How does a binder grip a surface that offers bare backbone in one place, greasy side chains in another and negative charges in between? That is the problem posed by this site on a YggL family protein from Uliginosibacterium sp. The binder is a nanobody of 115 residues.

Target sequence: METTKVSRNRVRRLNTRQRKKLYLGEFQELLFELRVEFRTPLEAGAYYQVWDPLILFIEARGLAVAGLGGRFPLAATDGLIFAANRGSPTDADRAAVLAWLEARPEVLSVAAGEFTDAWHGEGGL

Starting nanobody: QVQLVESGGGLVQAGGSLRLSCAASGFTSSIFKMAWYRQAPGKEREWVAAILIINGRTKYADSVKGRFTISRDNAKNTVYLQMNSLKPEDTAVYYCYVRQGGSYWGQGTQVTVSA

Folding the sequences together gives this model.
């Protein structure tokens, strides 16, 4: 018996209920990794002066974040950006987060990863 | 220092139950996902179950749906895997996994299910 494989062509032929059940197509949930380096290691107070406005910016876009902390003084940090509810960040979201962080005087560099599956991927920086 | 400590593994007869625990410590910010993976001898590590921290949503591998339940104690930063109706093919080392920004793995706990 021929086994069913999930491909791009097959995804197009699946109905909405099937795609939702399999988390495919418009129902796949993606995230991206974010890495930030600071010009000098930040103590907790200085870090939260960056972090609090960042979280507000991210939440205003319907997104959420995990990670982005660490042990102080903090020279670098990493985290994940994902949709606060069902869904995925967009290319525009990723670009906006990068631009926002690049504009911070405390930030030496920021990098965003490719979109990866939120549920099945192991991920790691 | 981040640590993941699994417990609750052991030997059980088919049809029996076990409850695995994974206590996470040393995390200073929000966790995205906590999950269980398993690896049988000679096989690749496979995903078993996951819970997303922000919304409590869970997913399971088809092979364990209806038999296993993942849950988290928010106050203790601990994840559990309740394993019911165990089968010999569930025999594996079970690993706790946490994703925050990077990935963190426990040392594993052996589960052996005898016929």
């Amino acid at each position: 018996m021929e086994t069913t494989k999930v491909s791009r062509n097959r995804v197009r032929r699946l109905n909405t209920r099937q795609r939702k059940k399999l988390y495919l197509g418009e129902f796949q949930e993606l995230l991206f990794e974010l890495r930030v380096e600071f010009r000098t290691p930040l103590e907790a107070g200085a870090y939260y002066q960056v972090w609090d406005p960042l979280i507000l910016f991210i939440e205003a876009r319907g997104l959420a974040v995990a990670g982005l902390g660490g042990r102080f003084p903090l020279a670098a940090t990493d985290g994940l950006i994902f949709a606060a509810n069902r869904g995925s960040p967009t290319d525009a979201d990723r670009a906006a987060v990068l631009a926002w962080l690049e504009a911070r005087p405390e930030v030496l560099s920021v990098a965003a990863g490719e979109f990866t599956d939120a549920w099945h991927g192991e991920g790691g920086l | 220092q981040v640590q993941l400590v699994e417990s609750g593994g052991g030997l059980v007869q088919a049809g029996g139950s076990l409850r695995l625990s994974c206590a996470a410590s040393g995390f200073t910010s929000s966790i995205f996902k906590m999950a269980w993976y398993r690896q049988a001898p000679g096989k690749e590590r496979e995903w078993v179950a996951a819970i997303l921290i922000i919304n409590g949503r869970t997913k399971y591998a088809d092979s364990v749906k209806g038999r296993f339940t993942i849950s988290r104690d928010n106050a203790k930063n601990t994840v559990y895997l309740q394993m019911n109706s165990l089968k010999p093919e569930d025999t594996a080392v079970y690993y706790c996994y946490v994703r925050q920004g990077g990935s963190y793995w426990g040392q594993g706990t052996q589960v052996t299910v005898s016929a």

The target presents a glycine-rich loop around G67, a hydrophobic patch on its strands that includes L80 and F82, and a tail carrying W119 and E122. The nanobody's CDR1 loop meets the glycines and the patch, CDR2 surrounds W119, and CDR3 reaches the target's E33 and E122. Numbering is sequential along each chain, with no antibody scheme.

A script picks the changes, all in the nanobody, and each variant is built on the running best and compared with it. Every structure and outcome here is computed, and none has been confirmed by experiment.

## Positions 54 and 101

What do I54→S in CDR2 and G101→A in CDR3 do together? Predicted affinity increases, and this variant becomes the running best. I54 rests on the target's F82, which serine only grazes. Alanine adds a methyl group that turns a glancing contact into packing against the target's D78 and G79. That snugger fit may be the gain, though neither change is tested alone.

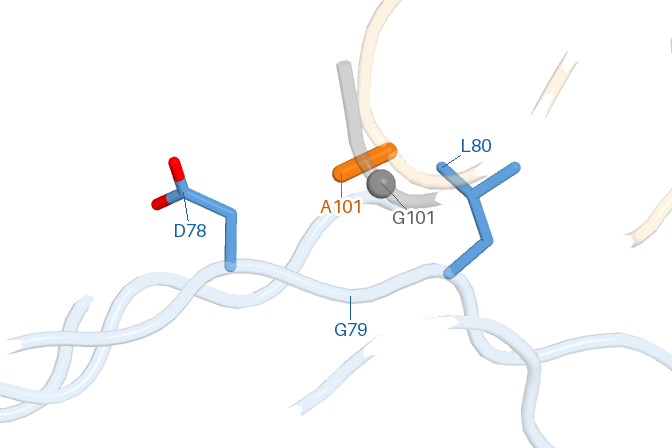
G101→A beside the target's D78, G79 and L80, with the old side chain gray, the new one orange and target residues blue. The close-ups each come from a single predicted structure, whose polar contacts are dashed; the text follows the consensus of the predictions, so the two can differ.

## Positions 28 and 52

How about T28→I in CDR1 with L52→K in CDR2? The variant ranks far worse, and no reliable binding arrangement emerges. In the running best, T28 hydrogen-bonds to the backbone of the target's G70, and L52 lies against its W119. Isoleucine has no hydroxyl for that bond, and lysine brings a charge to a hydrophobic contact, so either could be responsible.

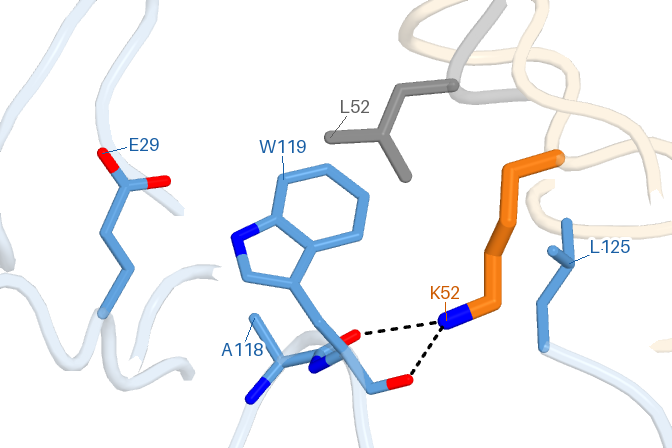
L52→K with the target's E29, A118, W119 and L125.

## Positions 55 and 58

Does pairing N55→S with T58→I, both in CDR2, matter? It does: predicted affinity increases, and both changes join the running best. Before and after, position 55 only brushes the target's A84, and position 58 its W119, so these contacts explain little. The nanobody does shift, gaining hydrogen bonds from its S30 and K33 to the target backbone at G67 and W119 while losing some others. The benefit may be indirect.

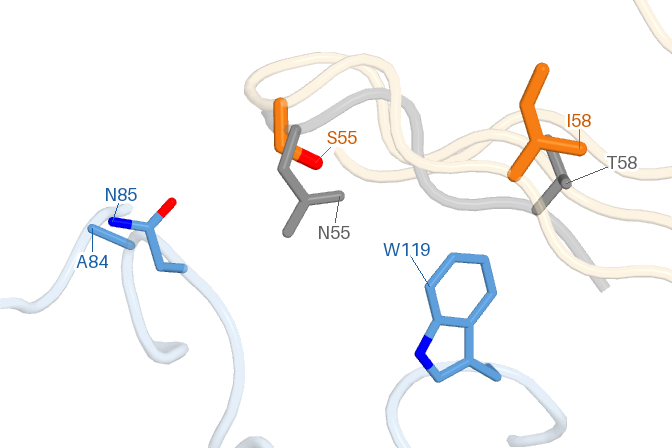
T58→I and N55→S near the target's A84, N85 and W119.

## Positions 30 and 55

What follows from S30→I in CDR1 and S55→E? Predicted affinity decreases sharply. S30 bonds to the target's G67 through both its backbone and its hydroxyl. Isoleucine keeps only the backbone bond, while packing on the target's W51 and A66, and glutamate settles against its N85. The nanobody moves, and its K33 and Y37 lose hydrogen bonds to the tail, which the new packing apparently cannot repay.

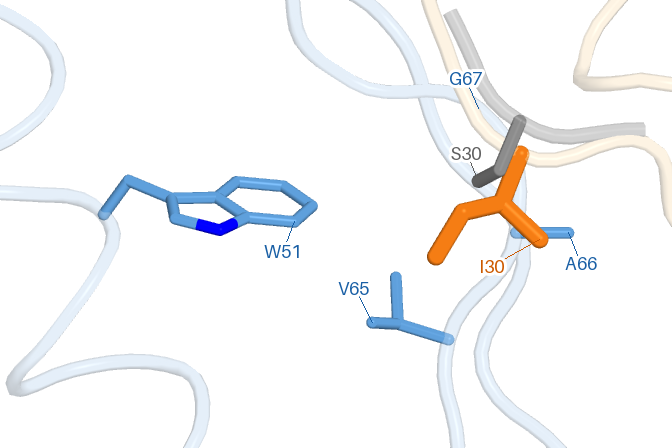
S30→I among the target's W51, V65, A66 and G67.

## Positions 52 and 103

What about L52→Y with S103→R in CDR3? This pair ranks worse. Tyrosine packs on the target's W119 and L125 and hydrogen-bonds to their backbones, while arginine replaces serine's backbone bond to the target's E122 with a salt bridge. Both look attractive locally, but the nanobody shifts and its K33 lets go of the A118 and W119 backbone, perhaps the greater cost.

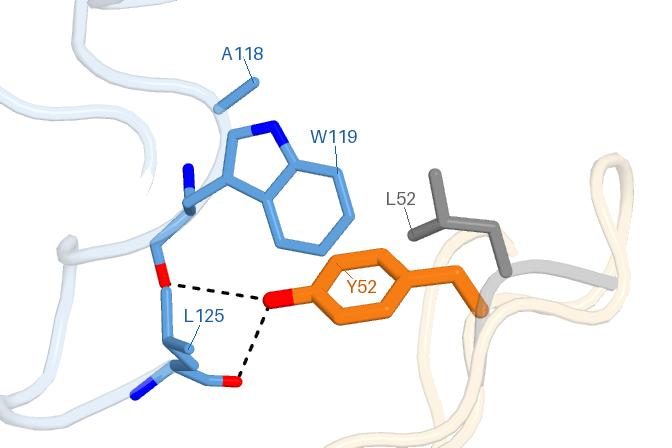
L52→Y with the target's A118, W119 and L125.

## Positions 29 and 101

Where do S29→I in CDR1 and A101→R lead? To a large decrease in predicted affinity, with no dependable model of the complex. S29 normally nestles against the target's G67 and G69, and A101 against its D78 and G79. Arginine near an aspartate sounds appealing, but these close approaches to glycines may leave little room for bigger side chains.

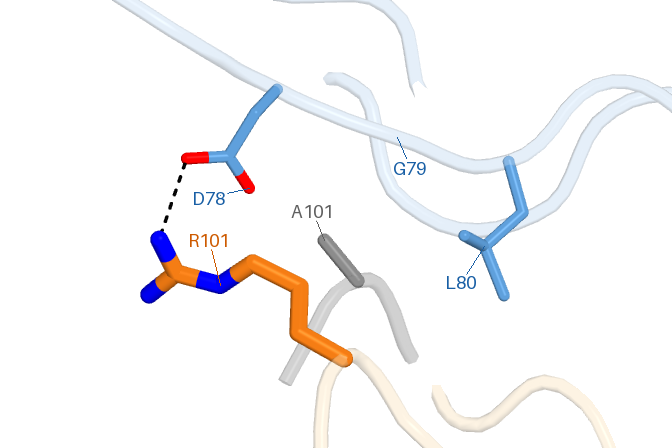
A101→R near the target's D78, G79 and L80.

## Positions 30 and 32

How does CDR1 respond to S30→L and F32→W? The variant ranks far worse and cannot be placed on the target with confidence. F32 sits among the target's L31, L80, F82 and A118, a hydrophobic cluster that tryptophan may overfill. Leucine also removes the hydroxyl that binds the target's G67, so the blame cannot be assigned.

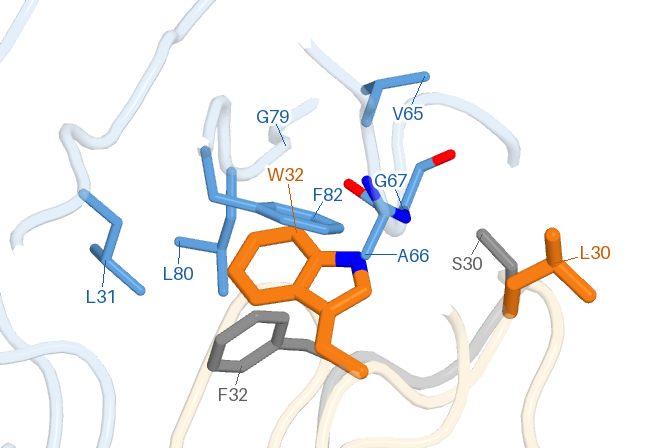
F32→W and S30→L, laid onto the earlier design's pose, with the target's L31, G67, L80 and F82.

## Positions 30 and 52

What happens with S30→Y and L52→R? Predicted affinity decreases steeply. Arginine keeps leucine's contact with the target's W119 and adds a salt bridge to its E29, but tyrosine retains only the backbone-to-backbone bond with G67. The nanobody's K33 and Y37 also lose bonds to the tail. E29 already pairs with the nanobody's R57 and K59, so another positive charge may add little.

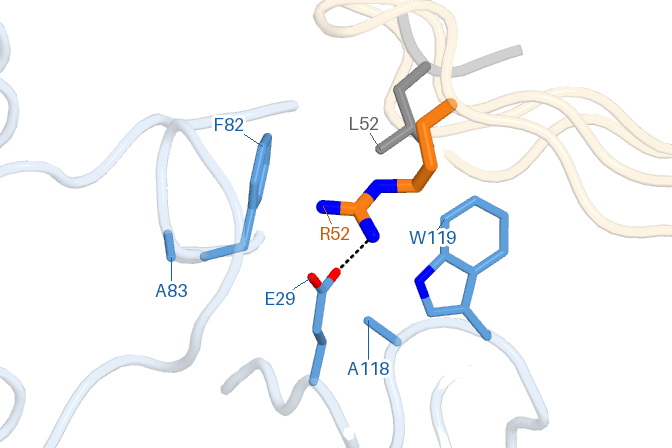
L52→R with the target's E29, F82, A118 and W119.

## Positions 52 and 57

How does CDR2 fare with L52→I and R57→M? It gives a variant that ranks far worse. Isoleucine still lies on the target's W119, and methionine packs on W119 and Y23. Removing arginine relieves a like-charge encounter with the target's R86, but sacrifices the salt bridge to E29. The nanobody shifts and sheds bonds to the tail, suggesting that hydrophobic contact alone is insufficient here.

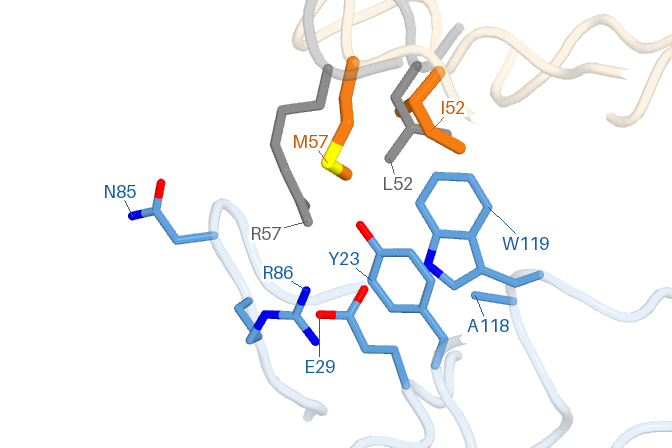
R57→M and L52→I around the target's Y23, E29, R86 and W119.

## Positions 30 and 50

What is the effect of S30→D with A50→T in CDR2? Predicted affinity decreases. Threonine keeps alanine's packing on the target's W119 and bonds to its backbone, although the nanobody's W47 loses its own bond there. Aspartate holds the target's G67 only through the main chain. Unlike serine, a carboxylate cannot donate a hydrogen bond, which may matter beside this loop.

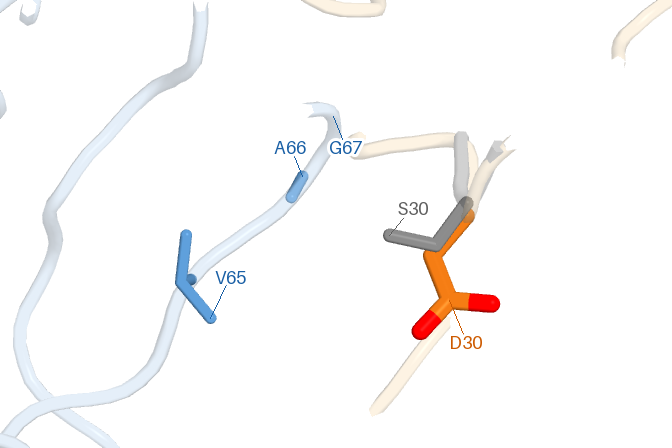
S30→D beside the target's V65, A66 and G67.

## Positions 54 and 57

What if CDR2 takes two glycines, S54→G and R57→G? The variant ranks far worse, and its placement is too uncertain to read. S54 has only a faint contact with the target's F82 to lose, whereas R57 gives up its bridge to E29 and its packing on R86 and W119. The glycines may also loosen the loop.

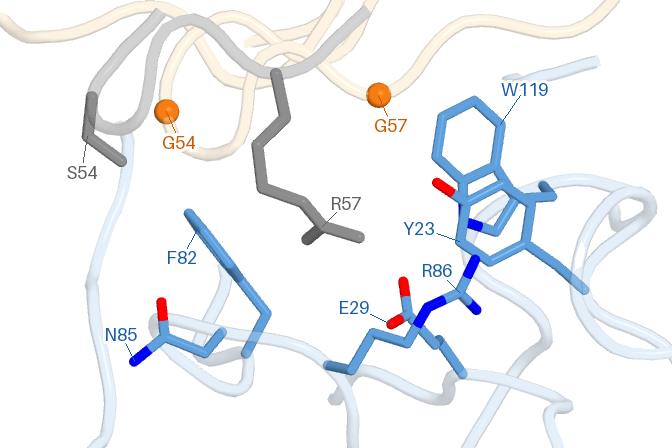
R57→G and S54→G with the target's E29, F82, R86 and W119.

## Positions 33 and 59

What comes of K33→T in CDR1 and K59→N in CDR2? There is a large decrease in predicted affinity. K33 hydrogen-bonds to the target backbone at A118, W119 and G121, while the shorter threonine hardly reaches A118. Asparagine keeps K59's packing on the target's Y23 and W119, but trades the E29 salt bridge for a backbone bond to K21. Both lysines plausibly contribute through reach and charge.

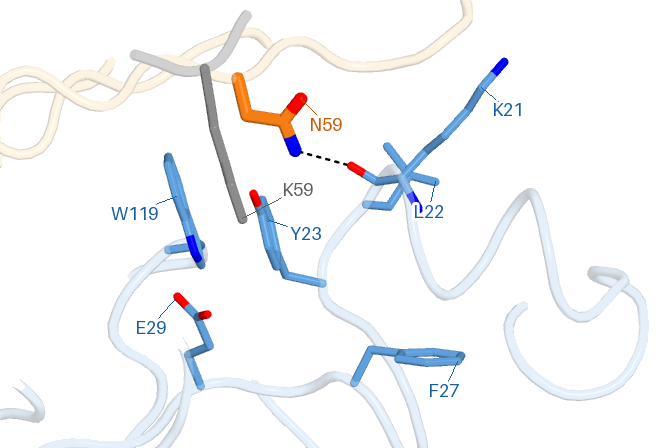
K59→N with the target's K21, Y23, E29 and W119.

## Positions 52 and 58

How does L52→F combine with I58→T, a return to the starting residue? The combination ranks far worse. Phenylalanine extends leucine's packing from the target's W119 to A118, while threonine loses isoleucine's light touch on W119. The nanobody shifts, and its K33 releases the W119 and G121 backbone. Either change could be disturbing how CDR2 sits.

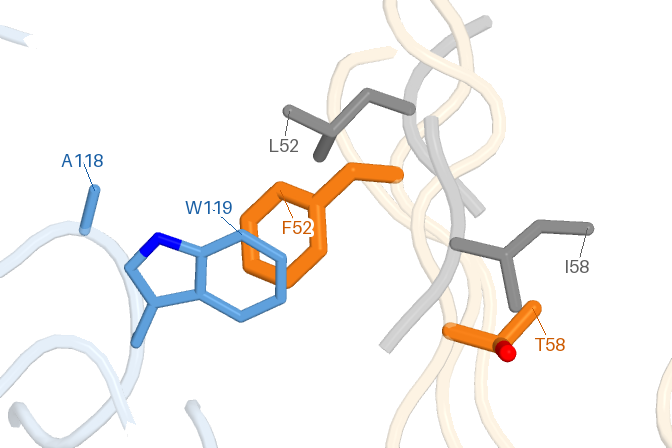
L52→F and I58→T by the target's A118 and W119.

## Positions 50 and 103

Do A50→I and S103→A make a difference? Predicted affinity is essentially unchanged, and the running best stays. Isoleucine packs on the target's W119 as alanine does, while position 103 loses its bond to the E122 backbone. The nanobody's K59 swaps its E29 salt bridge for hydrogen bonds to the target's L22 and H120. These positions seem fairly tolerant, unless opposing effects cancel.

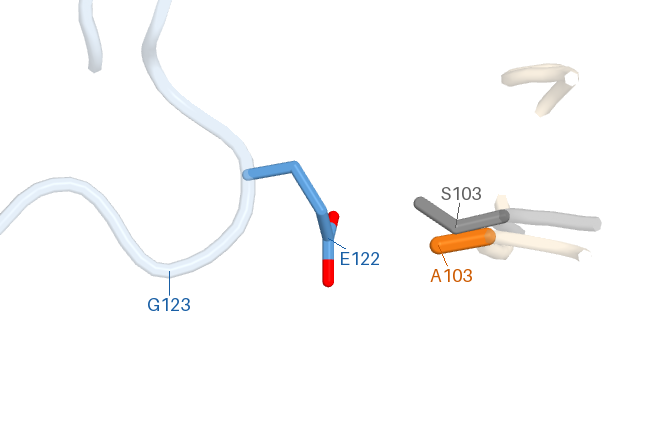
S103→A next to the target's E122 and G123.

## Positions 57 and 58

What do the neighboring changes R57→S and I58→V produce? A variant that ranks far worse. Valine, like isoleucine, only skims the target. Serine still touches the target's W119 but forms no bridge to E29, and the nanobody shifts, losing the bonds from its S30 hydroxyl to G67 and its K33 to W119. The missing arginine is the likelier cause, though it is not isolated.

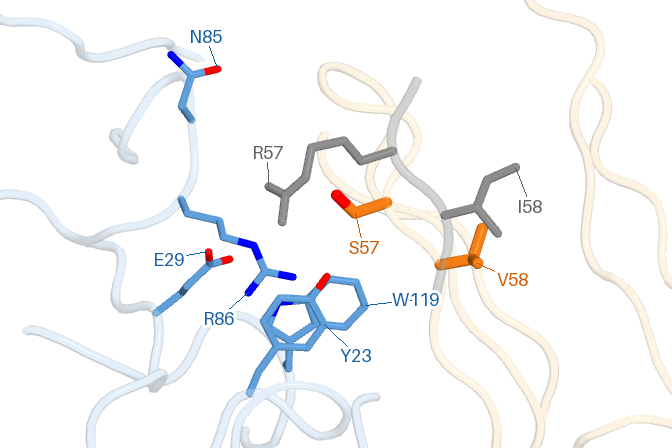
R57→S and I58→V with the target's Y23, E29, R86 and W119.

## Positions 52 and 57 with an amide

How does L52→I behave alongside R57→Q? Predicted affinity decreases greatly. Isoleucine preserves the packing on the target's W119, but glutamine merely brushes Y23 and W119 and has no charge to offer E29. The nanobody again moves and loses bonds to the tail. Glutamine does no rescuing where methionine failed, although both variants share L52→I, which could itself be costly.

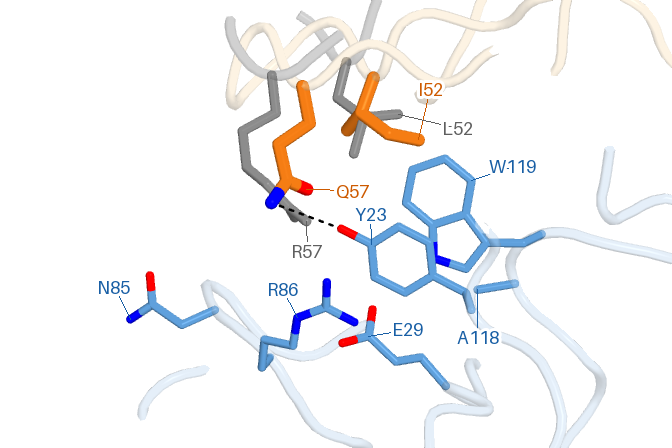
R57→Q and L52→I around the target's Y23, E29, R86 and W119.

## Positions 28 and 52 with larger side chains

What about T28→L together with L52→F? This variant ranks far worse. Leucine packs on the target's G70 and R71, where threonine makes little contact in the running best, and phenylalanine spans its W119 and L125. But the nanobody shifts, and its F32 and K33 both lose hold of the target's A118. The new contacts seem to come at the expense of established ones.

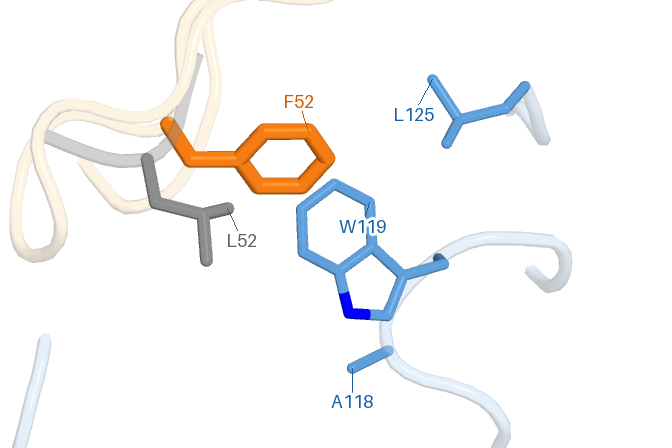
L52→F with the target's A118, W119 and L125.

## Positions 54 and 99

What results from S54→K and R99→Y in CDR3? Predicted affinity decreases. Lysine packs on the target's A64 and F82, going beyond serine's faint contact. Tyrosine keeps arginine's packing on the target's L80 and adds L31, but reduces the E33 salt bridge to a hydrogen bond. That lost charge pairing may contribute, as may a shift that pulls the nanobody's K33 and Y37 out of bonds with the tail.

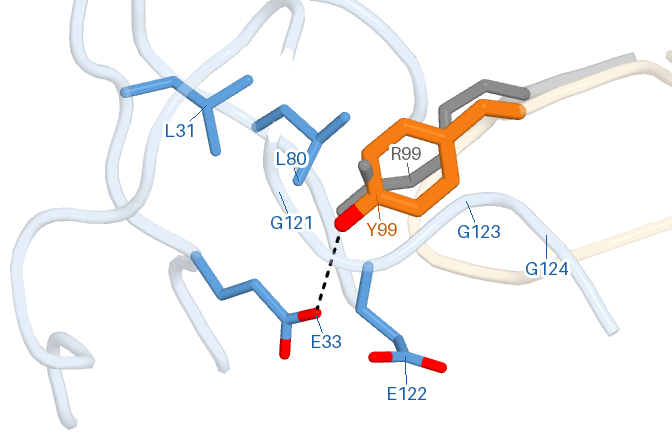
R99→Y with the target's L31, E33 and L80.

## Positions 29 and 52

And S29→K with L52→P? The pair ranks far worse, yielding no trustworthy arrangement of the two proteins. Lysine puts a long, charged side chain where serine fits against the target's G67 and G69. Proline replaces leucine's contact with the target's W119 with a ring that constrains the backbone. Either could disrupt the fit.

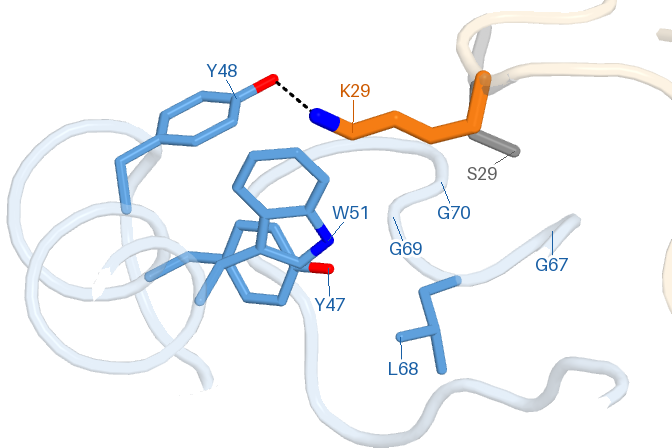
S29→K near the target's W51, G67 and G69.

## The resulting design

The best design overall carries I54→S, N55→S, T58→I and G101→A. It ranks far better than the starting nanobody, and its interface is predicted with confidence.

Final nanobody: QVQLVESGGGLVQAGGSLRLSCAASGFTSSIFKMAWYRQAPGKEREWVAAILISSGRIKYADSVKGRFTISRDNAKNTVYLQMNSLKPEDTAVYYCYVRQAGSYWGQGTQVTVSA

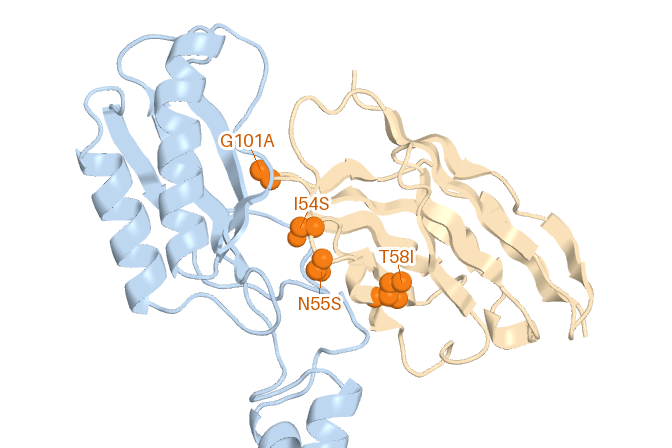
The whole final complex, with the target pale blue, the nanobody pale orange and the side chains that differ from the start as orange spheres.

## What this target wants

Since changes always come in pairs, preferences at single positions are inferences. Against the target's glycine-rich loop, the predictions favor small side chains at nanobody positions 29 and 30, with a serine hydroxyl at 30. They favor phenylalanine at 32 for the hydrophobic patch, and alanine at 101 beside the target's D78 and G79.

Around the target's W119, they favor leucine at nanobody position 52, since every variant replacing it ranks worse, along with arginine at 57 to pair with the target's E29. The nanobody's K33 ties down the tail's backbone, helped by its Y37 and W47, while its K59 and R99 meet the target's E29 and E33. Serines at 54 and 55 and isoleucine at 58 belong to the favored combination despite little direct contact, and positions 50 and 103 allow some latitude.

The predictions disfavor bulk against the target's glycines, removal of the nanobody's R57, and new contacts gained at the cost of hydrogen bonds to the target's tail.